# A nanobody against bacterial acylphosphatase

The starting design is a nanobody that sits along an exposed strand of its target, a bacterial acylphosphatase.

Target: MSEPKDAPARDAGDVLVTVHGRVQGVGFRESMIAAAMALGVSGWVRNRIEGSVEAVLRGTPQARQALLRWSQRGPAAARVERVEVRPASAQESELVRDGFRRLETR

Starting nanobody: EVQLQASGGGFVQPGGSLRLSCAASGAIFSIGAMGWFRQAPGKEREFVSAITSGRVPIHYYADSVKGRFTISRDNSKNTVYLQMNSLRAEDTATYYCAWGTPDTGSGDYAYWGQGTQVTVSS

Predicted starting complex, target first:
Amino acid sequence: MSEPKDAPARDAGDVLVTVHGRVQGVGFRESMIAAAMALGVSGWVRNRIEGSVEAVLRGTPQARQALLRWSQRGPAAARVERVEVRPASAQESELVRDGFRRLETR
Amino acid sequence: EVQLQASGGGFVQPGGSLRLSCAASGAIFSIGAMGWFRQAPGKEREFVSAITSGRVPIHYYADSVKGRFTISRDNSKNTVYLQMNSLRAEDTATYYCAWGTPDTGSGDYAYWGQGTQVTVSS
Repeated sequence: MSEPKDAPARDAGDVLVTVHGRVQGVGFRESMIAAAMALGVSGWVRNRIEGSVEAVLRGTPQARQALLRWSQRGPAAARVERVEVRPASAQESELVRDGFRRLETR
Repeated sequence: EVQLQASGGGFVQPGGSLRLSCAASGAIFSIGAMGWFRQAPGKEREFVSAITSGRVPIHYYADSVKGRFTISRDNSKNTVYLQMNSLRAEDTATYYCAWGTPDTGSGDYAYWGQGTQVTVSS
């Protein structure tokens, strides 16, 4: 099965991304907002109490993938160990507005 | 030729656990992604999970398995694992591992292994 000959790349679903490692207190959320704006990705980002950074990404599949690749490195002070991706829930998607914004730690 | 062999399937009651393994040849393992797909009789093959190569892997999960399945890799053995917890009857399927260089986790995979059967029934 070979794409991308003429098959449409239709993926309307927002994705939830969880970044693990030394990723809090290193400017990760601020840098991610800047990267998302440059790539045309809407969504949100927040710290989790257990130490990860989580975000919802809305955009074209290509734009979402570009921001996802950015998150594997993050800002210079970060030490990313792994990234997890799944479809966002309805509640997570409901929080998306225009642009890419920071939410409260949870 | 590159051979992908999925193993670790079996019979389990609902709520049980299984761990699947998939080994791949050499240098190809260090590039691209390894994925798990499944197919139940009469249904189309569907994406389950995938993991990319590299120092900081991306772990992808289908919505149907989130929170229950965990994908991991052991680079020293060129092997990917799928830990399946809280199994349900609808997880019954033949599970296939695949390798490729997809643009997304669920995208195109070039090489496919033989399947391993997972049966979840009370």

Residues are numbered sequentially along each chain, not by an antibody scheme. Every structure and effect on binding here is a computational call, not a measurement.

The binder's Pro57, His59 and Tyr61 form backbone hydrogen bonds with target Val83 and Val85, extending the strand pairing across the interface. Binder Val56 and Ile58 rest against Gln72 in a neighbouring target helix, while binder Asp63 and Lys66 meet target Pro87 and Arg86. Each variant is compared with the parent sequence, meaning the best design so far.

## CDR2 and the target strand

Q: Binder His59 lies against target Arg82 and Glu84. If H59L goes in, is the modelled complex more or less stable?

A: More stable, so this becomes the parent sequence. Leu59 keeps the same partners and backbone bonds. Elsewhere, binder Ile58 leaves target Leu68, and binder Asp108 moves away from the like-charged target Glu3. Leucine may better cover the hydrocarbon stems of the arginine and glutamate.

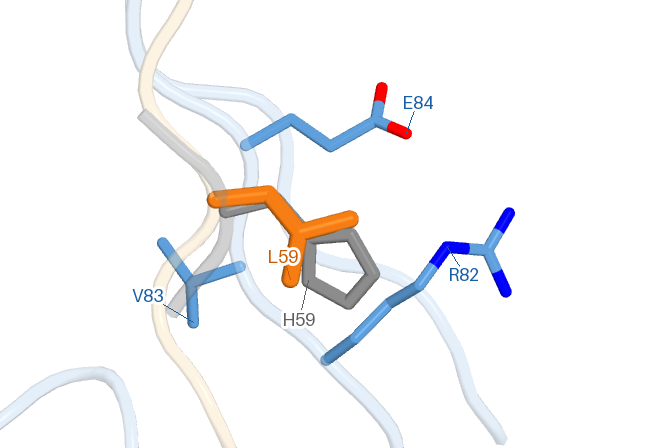
H59L beside target Arg82, Val83 and Glu84, with the old side chain gray, the new one orange and the target blue. Dashes in these pictures mark polar contacts in a single prediction; the text goes by what most predictions agree on, which may be fewer bonds.

Q: Binder Val56 contacts target Gln72, Val80 and Arg82, Pro57 contacts Arg82 and Val83, and Pro102 has no steady partner. Do V56I, P57G and P102Q improve predicted binding?

A: No, it gets worse. The binder shifts, Ile56 loses Arg82 and a hydrogen bond to Gln72, and Gly57 loses the Val83 pairing. Flexible glycine may loosen the strand, though the three swaps cannot be separated.

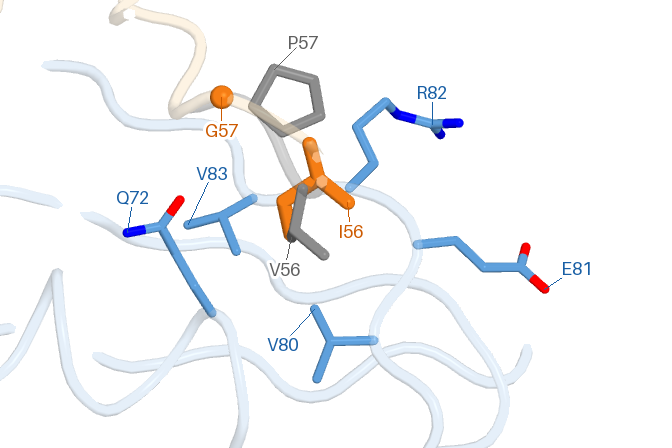
V56I and P57G near target Gln72, Val80, Arg82 and Val83.

Q: Binder Ile58 touches target Gln72, and Leu59 sits on the strand. Tighter or looser predicted binding after I58F and L59H?

A: Much looser, with no reliable placement of the binder. Phenylalanine may crowd the helix, and the return of histidine probably adds to the cost.

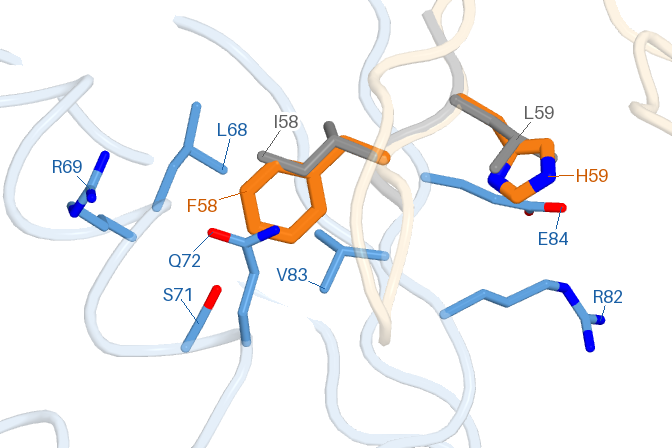
I58F and L59H overlaid on the parent's pose, near target Leu68, Gln72, Arg82 and Glu84.

## CDR3 and CDR2 around the helix

Q: Binder Ile58 touches target Gln72, while Gly105 has no regular contact. With I58L and G105Y, is the modelled complex more or less stable?

A: About equally stable, and the parent sequence stays. Leu58 reaches target Gln72 and Val83, and Tyr105 hydrogen-bonds to target Gln65. Leucine seems a tolerable match for isoleucine, but the added contacts bring no net gain.

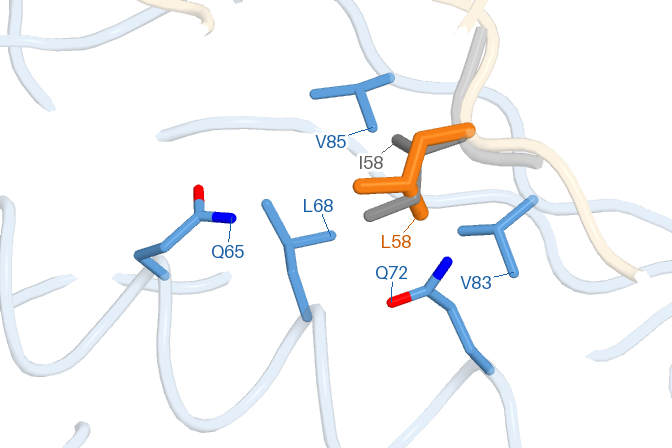
I58L among target Leu68, Gln72, Val83 and Val85.

Q: Binder Tyr109 has no lasting contact with the target. Does Y109S improve predicted binding?

A: No, it binds worse in the model. Ser109 also lacks a partner, but the binder moves, bringing its Phe37 against target Pro4. The tyrosine may support CDR3's shape.

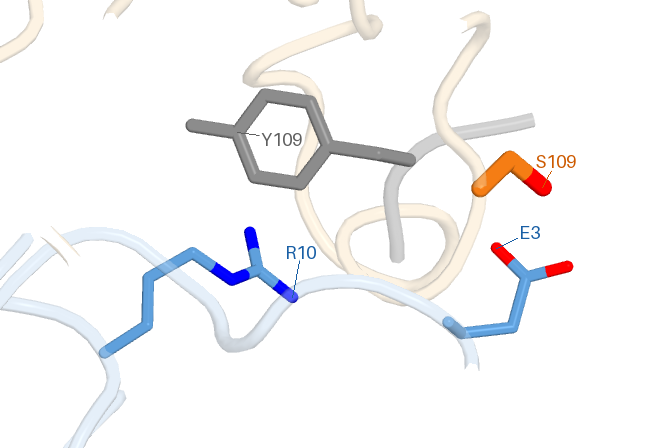
Y109S with target Glu3 and Arg10.

Q: Binder Pro57 contacts target Arg82 and Val83, Gly105 is free, and Gly107 grazes target Arg10. Tighter or looser predicted binding after P57N, G105Y and G107E?

A: Looser. In a shifted pose, Tyr105 and Glu107 reach Arg10 and Ala7 near the target's N-terminus. Asn57 keeps the backbone bond, but both it and Leu59 lose Arg82. Contacts near the chain's end may be a poor trade for those on the strand.

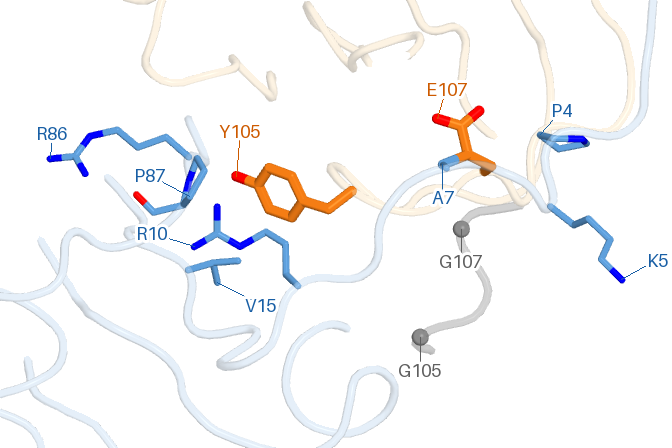
G105Y and G107E near target Ala7 and Arg10, with the parent overlaid on the new pose.

Q: Binder Ile58 touches target Gln72, Leu59 covers Arg82 and Glu84, and Asp108 has no steady partner. With I58M, L59D and D108K, is the modelled complex more or less stable?

A: Far less stable, and the binder finds no convincing position. Aspartate beside target Glu84 could bring repulsion while removing nonpolar cover, although any of the swaps may contribute.

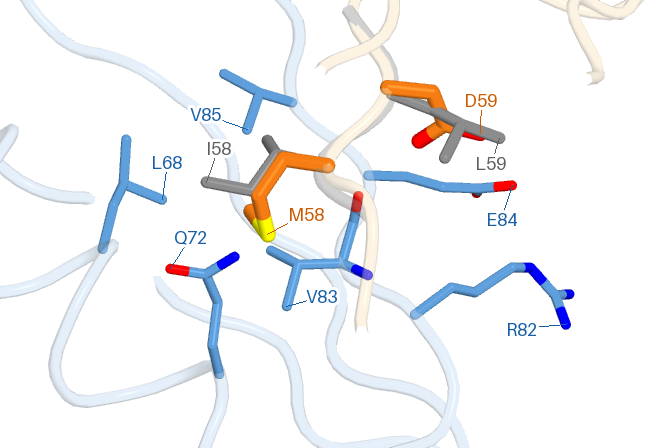
I58M and L59D overlaid on the parent's pose, near target Gln72, Arg82 and Glu84.

Q: Neither Thr104 nor Ser106 of the binder consistently meets the target. Do T104V and S106T improve predicted binding?

A: Yes, it goes up, and both swaps join the parent sequence. As the pose adjusts, Val104 brushes target Asp11 and Gln65, and Thr106 makes a backbone hydrogen bond with Asp11. Valine has threonine's shape without the hydroxyl, which may make it easier to bury, but either swap could be responsible.

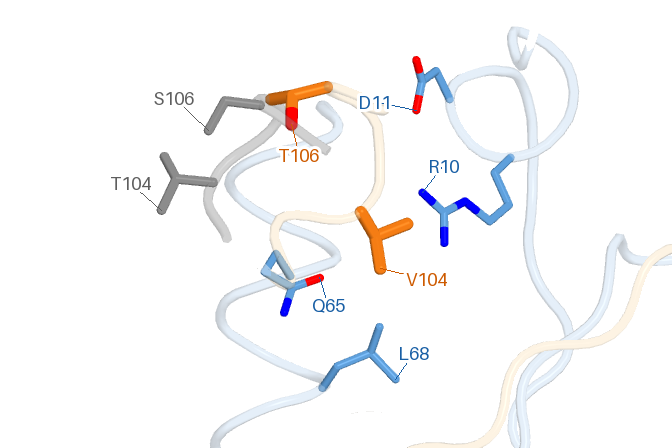
T104V and S106T near target Asp11 and Gln65, with the parent overlaid on the new pose.

## The strand pairing and its surrounding loops

Q: Binder Ser53 makes no steady target contact. Tighter or looser predicted binding after S53R?

A: Neither, really, so the swap is not kept. Arg53 finds no partner either, and a shift takes Leu59 off target Arg82 at no evident cost.

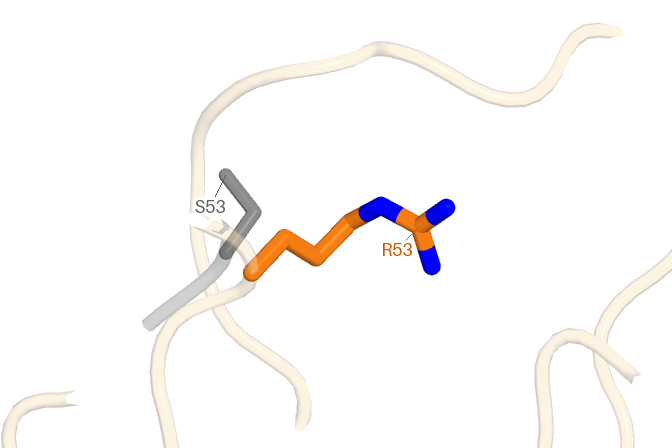
S53R, with no target residue close enough to draw.

Q: Binder Leu59 still lies against target Arg82 and Glu84. With L59H alone, is the modelled complex more or less stable?

A: Less stable. The pose shifts, yet His59 has the same partners and backbone bonds. The preference for leucine therefore probably reflects how well its nonpolar surface fits.

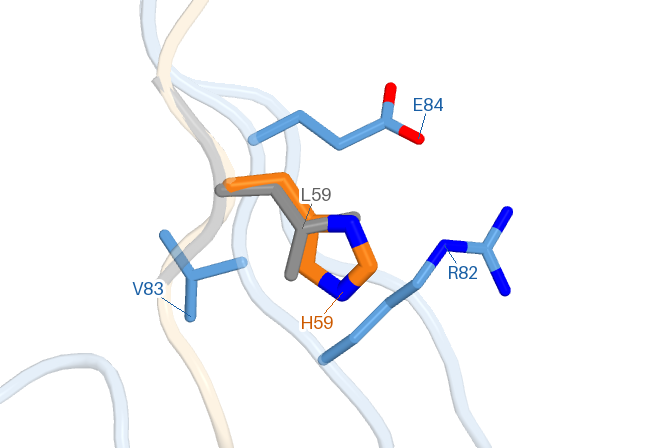
L59H beside target Arg82, Val83 and Glu84.

Q: Binder Leu59 sits on the strand, and Val104 brushes target Asp11 and Gln65. Do L59H and V104T together improve predicted binding?

A: No, it gets much worse. His59 keeps its contacts, while the repositioned Thr104 only skims target Ala7. The drop exceeds that for L59H alone, suggesting that Val104 matters in its own right.

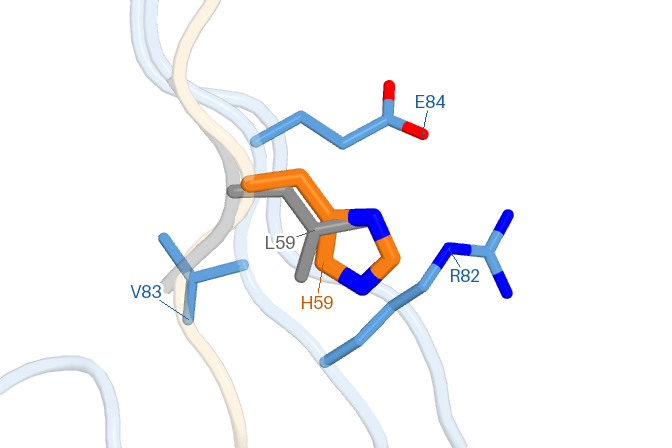
L59H, from the variant also carrying V104T, beside target Arg82, Val83 and Glu84.

Q: Binder Phe29 and Ala33 in CDR1 and Ser53 in CDR2 all lack steady target contacts. Tighter or looser predicted binding after F29S, A33G and S53R?

A: Much tighter, and all three enter the parent sequence. None of the new residues engages the target, but the binder resettles: its Tyr60 hydrogen-bonds to target Gln65, and its Val104 nestles against target Pro61 and Arg64. Since S53R alone changes little, the CDR1 swaps, perhaps together with it, may let the loops sit differently.

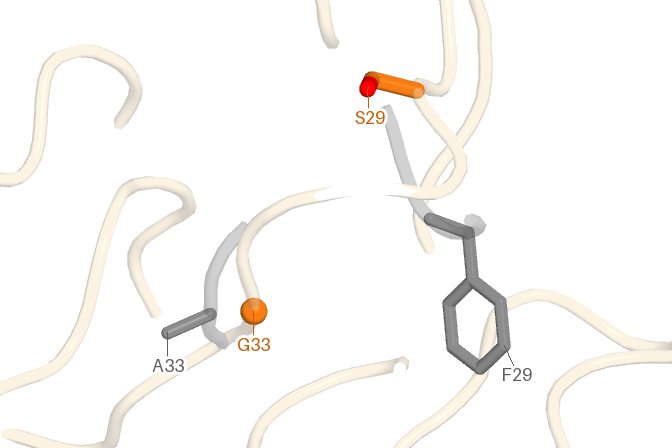
F29S and A33G, with the parent overlaid on the new pose and no target residue close enough to draw.

## Across the strand and helix

Q: Binder Pro57 and Leu59 pair with the strand and touch target Arg82 and Glu84 respectively, while Val104 meets target Pro61, Arg64 and Gln65. With P57L, L59A and V104T, is the modelled complex more or less stable?

A: Far less stable. The strand pairing survives, but Ala59 no longer reaches Glu84, and Thr104 trades Pro61 and Arg64 for target Val15. Binder Val56 and Tyr60 also lose hydrogen bonds to the helix. Backbone pairing apparently needs side-chain support.

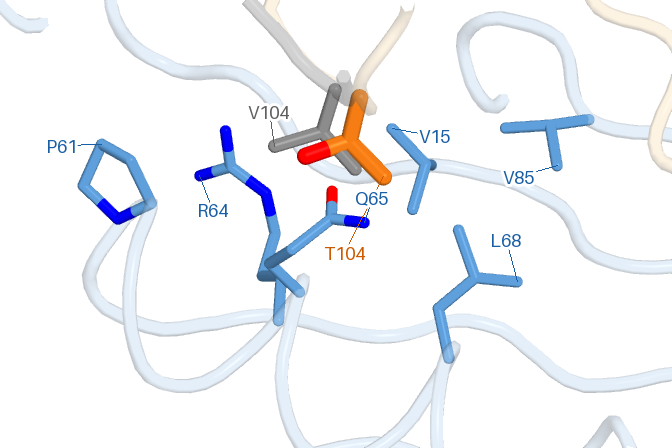
V104T near target Val15, Pro61, Arg64 and Gln65.

Q: Binder Ile58 now fits against target Gln72 and Val83. Does I58W improve predicted binding?

A: No, it falls sharply. Trp58 additionally reaches target Leu68, Arg69 and Val85, but the binder shifts, its Tyr60 and Asp103 lose their contacts with target Gln65, and its Asp63 leaves target Pro87. The large ring probably acts as a wedge.

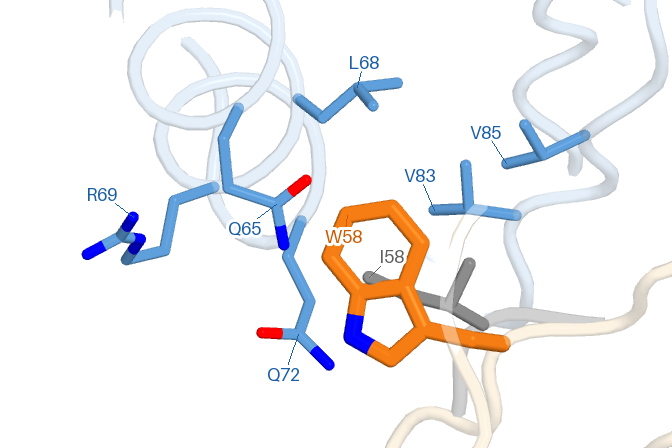
I58W among target Leu68, Arg69, Gln72, Val83 and Val85.

Q: Binder Val56 has a backbone hydrogen bond to target Gln72 and rests on it, Val80 and Arg82. Tighter or looser predicted binding after V56N?

A: Looser. Asn56 adds a hydrogen bond to the backbone of Gln72, but the pose moves and the packing disappears. This spot seems to value a compact nonpolar group over another polar link.

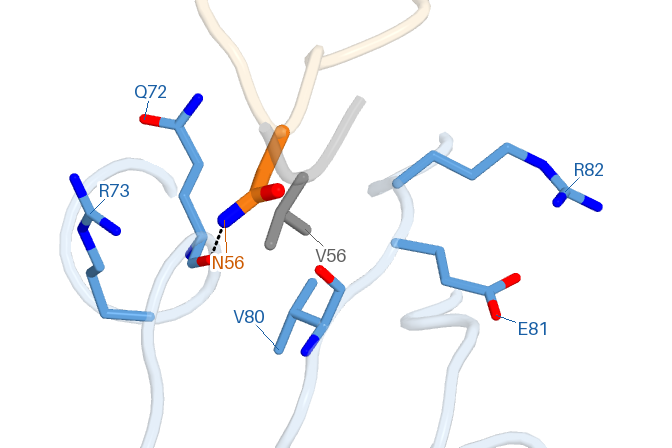
V56N near target Gln72, Val80 and Arg82.

Q: Binder Arg53 has no regular partner, Leu59 touches target Glu84, and Val104 meets target Pro61, Arg64 and Gln65. With R53A, L59H and V104T, is the modelled complex more or less stable?

A: Much less stable. His59 stays on the strand and adds target Arg82, but Thr104 again leaves Pro61 and Arg64, and binder Asp103 loses Gln65. This fits the earlier preferences at 59 and 104, leaving the effect of R53A unknown.

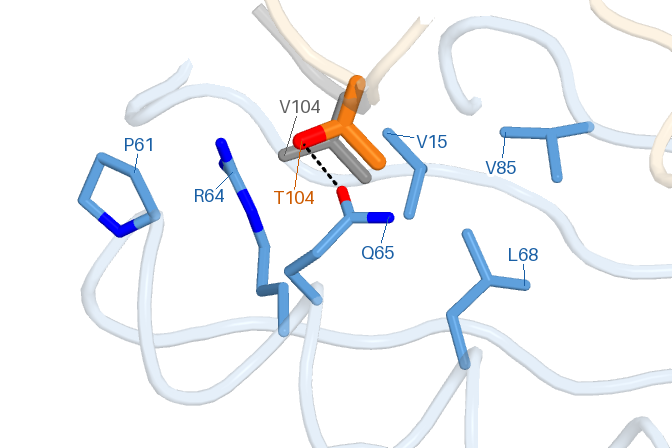
V104T, from the variant also carrying R53A and L59H, near target Val15, Pro61 and Arg64.

Q: Binder Pro102 only grazes target Gln65. Does P102T improve predicted binding?

A: No, it gets far worse. Thr102 has no steady contact, and in the shifted pose binder Tyr60 loses its bond to Gln65 while Val104 leaves Pro61 and Arg64. Proline's rigid ring likely holds CDR3 in position.

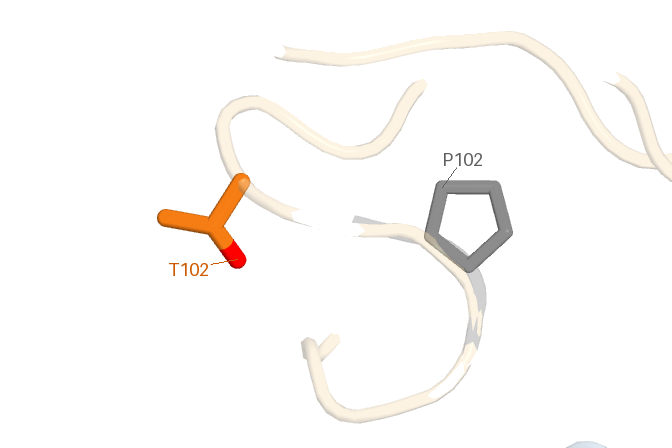
P102T, with the parent overlaid on the new pose and no target residue close enough to draw.

## The whole interface

The best design carries F29S, A33G, S53R, H59L, T104V and S106T. It is predicted to bind far better than the start, with a confidently modelled interface.

Final nanobody: EVQLQASGGGFVQPGGSLRLSCAASGAISSIGGMGWFRQAPGKEREFVSAITRGRVPILYYADSVKGRFTISRDNSKNTVYLQMNSLRAEDTATYYCAWGTPDVGTGDYAYWGQGTQVTVSS

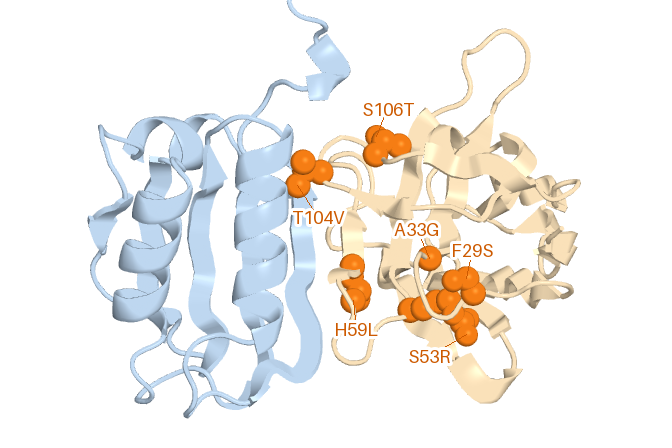
The final complex, with the target pale blue, the binder pale orange and side chains that differ from the start as orange spheres.

The predictions favor a binder that pairs its backbone with target Val83 and Val85 through positions 57, 59 and 61, flanked by moderately sized nonpolar side chains. That means valine at 56 against target Gln72, Val80 and Arg82, isoleucine or perhaps leucine at 58, and leucine at 59 beside target Glu84. On the helix, they favor binder Val104 against target Pro61 and Arg64, with Tyr60 hydrogen-bonded to target Gln65.

Loop shape appears to matter too, so the predictions favor keeping binder Pro102, Tyr109, probably Pro57, and Ser29, Gly33 and Arg53 as a set. They argue against bulky aromatics at 58, polar replacements at 56, 59 and 104, and new contacts that come at the expense of the fit along the strand and helix.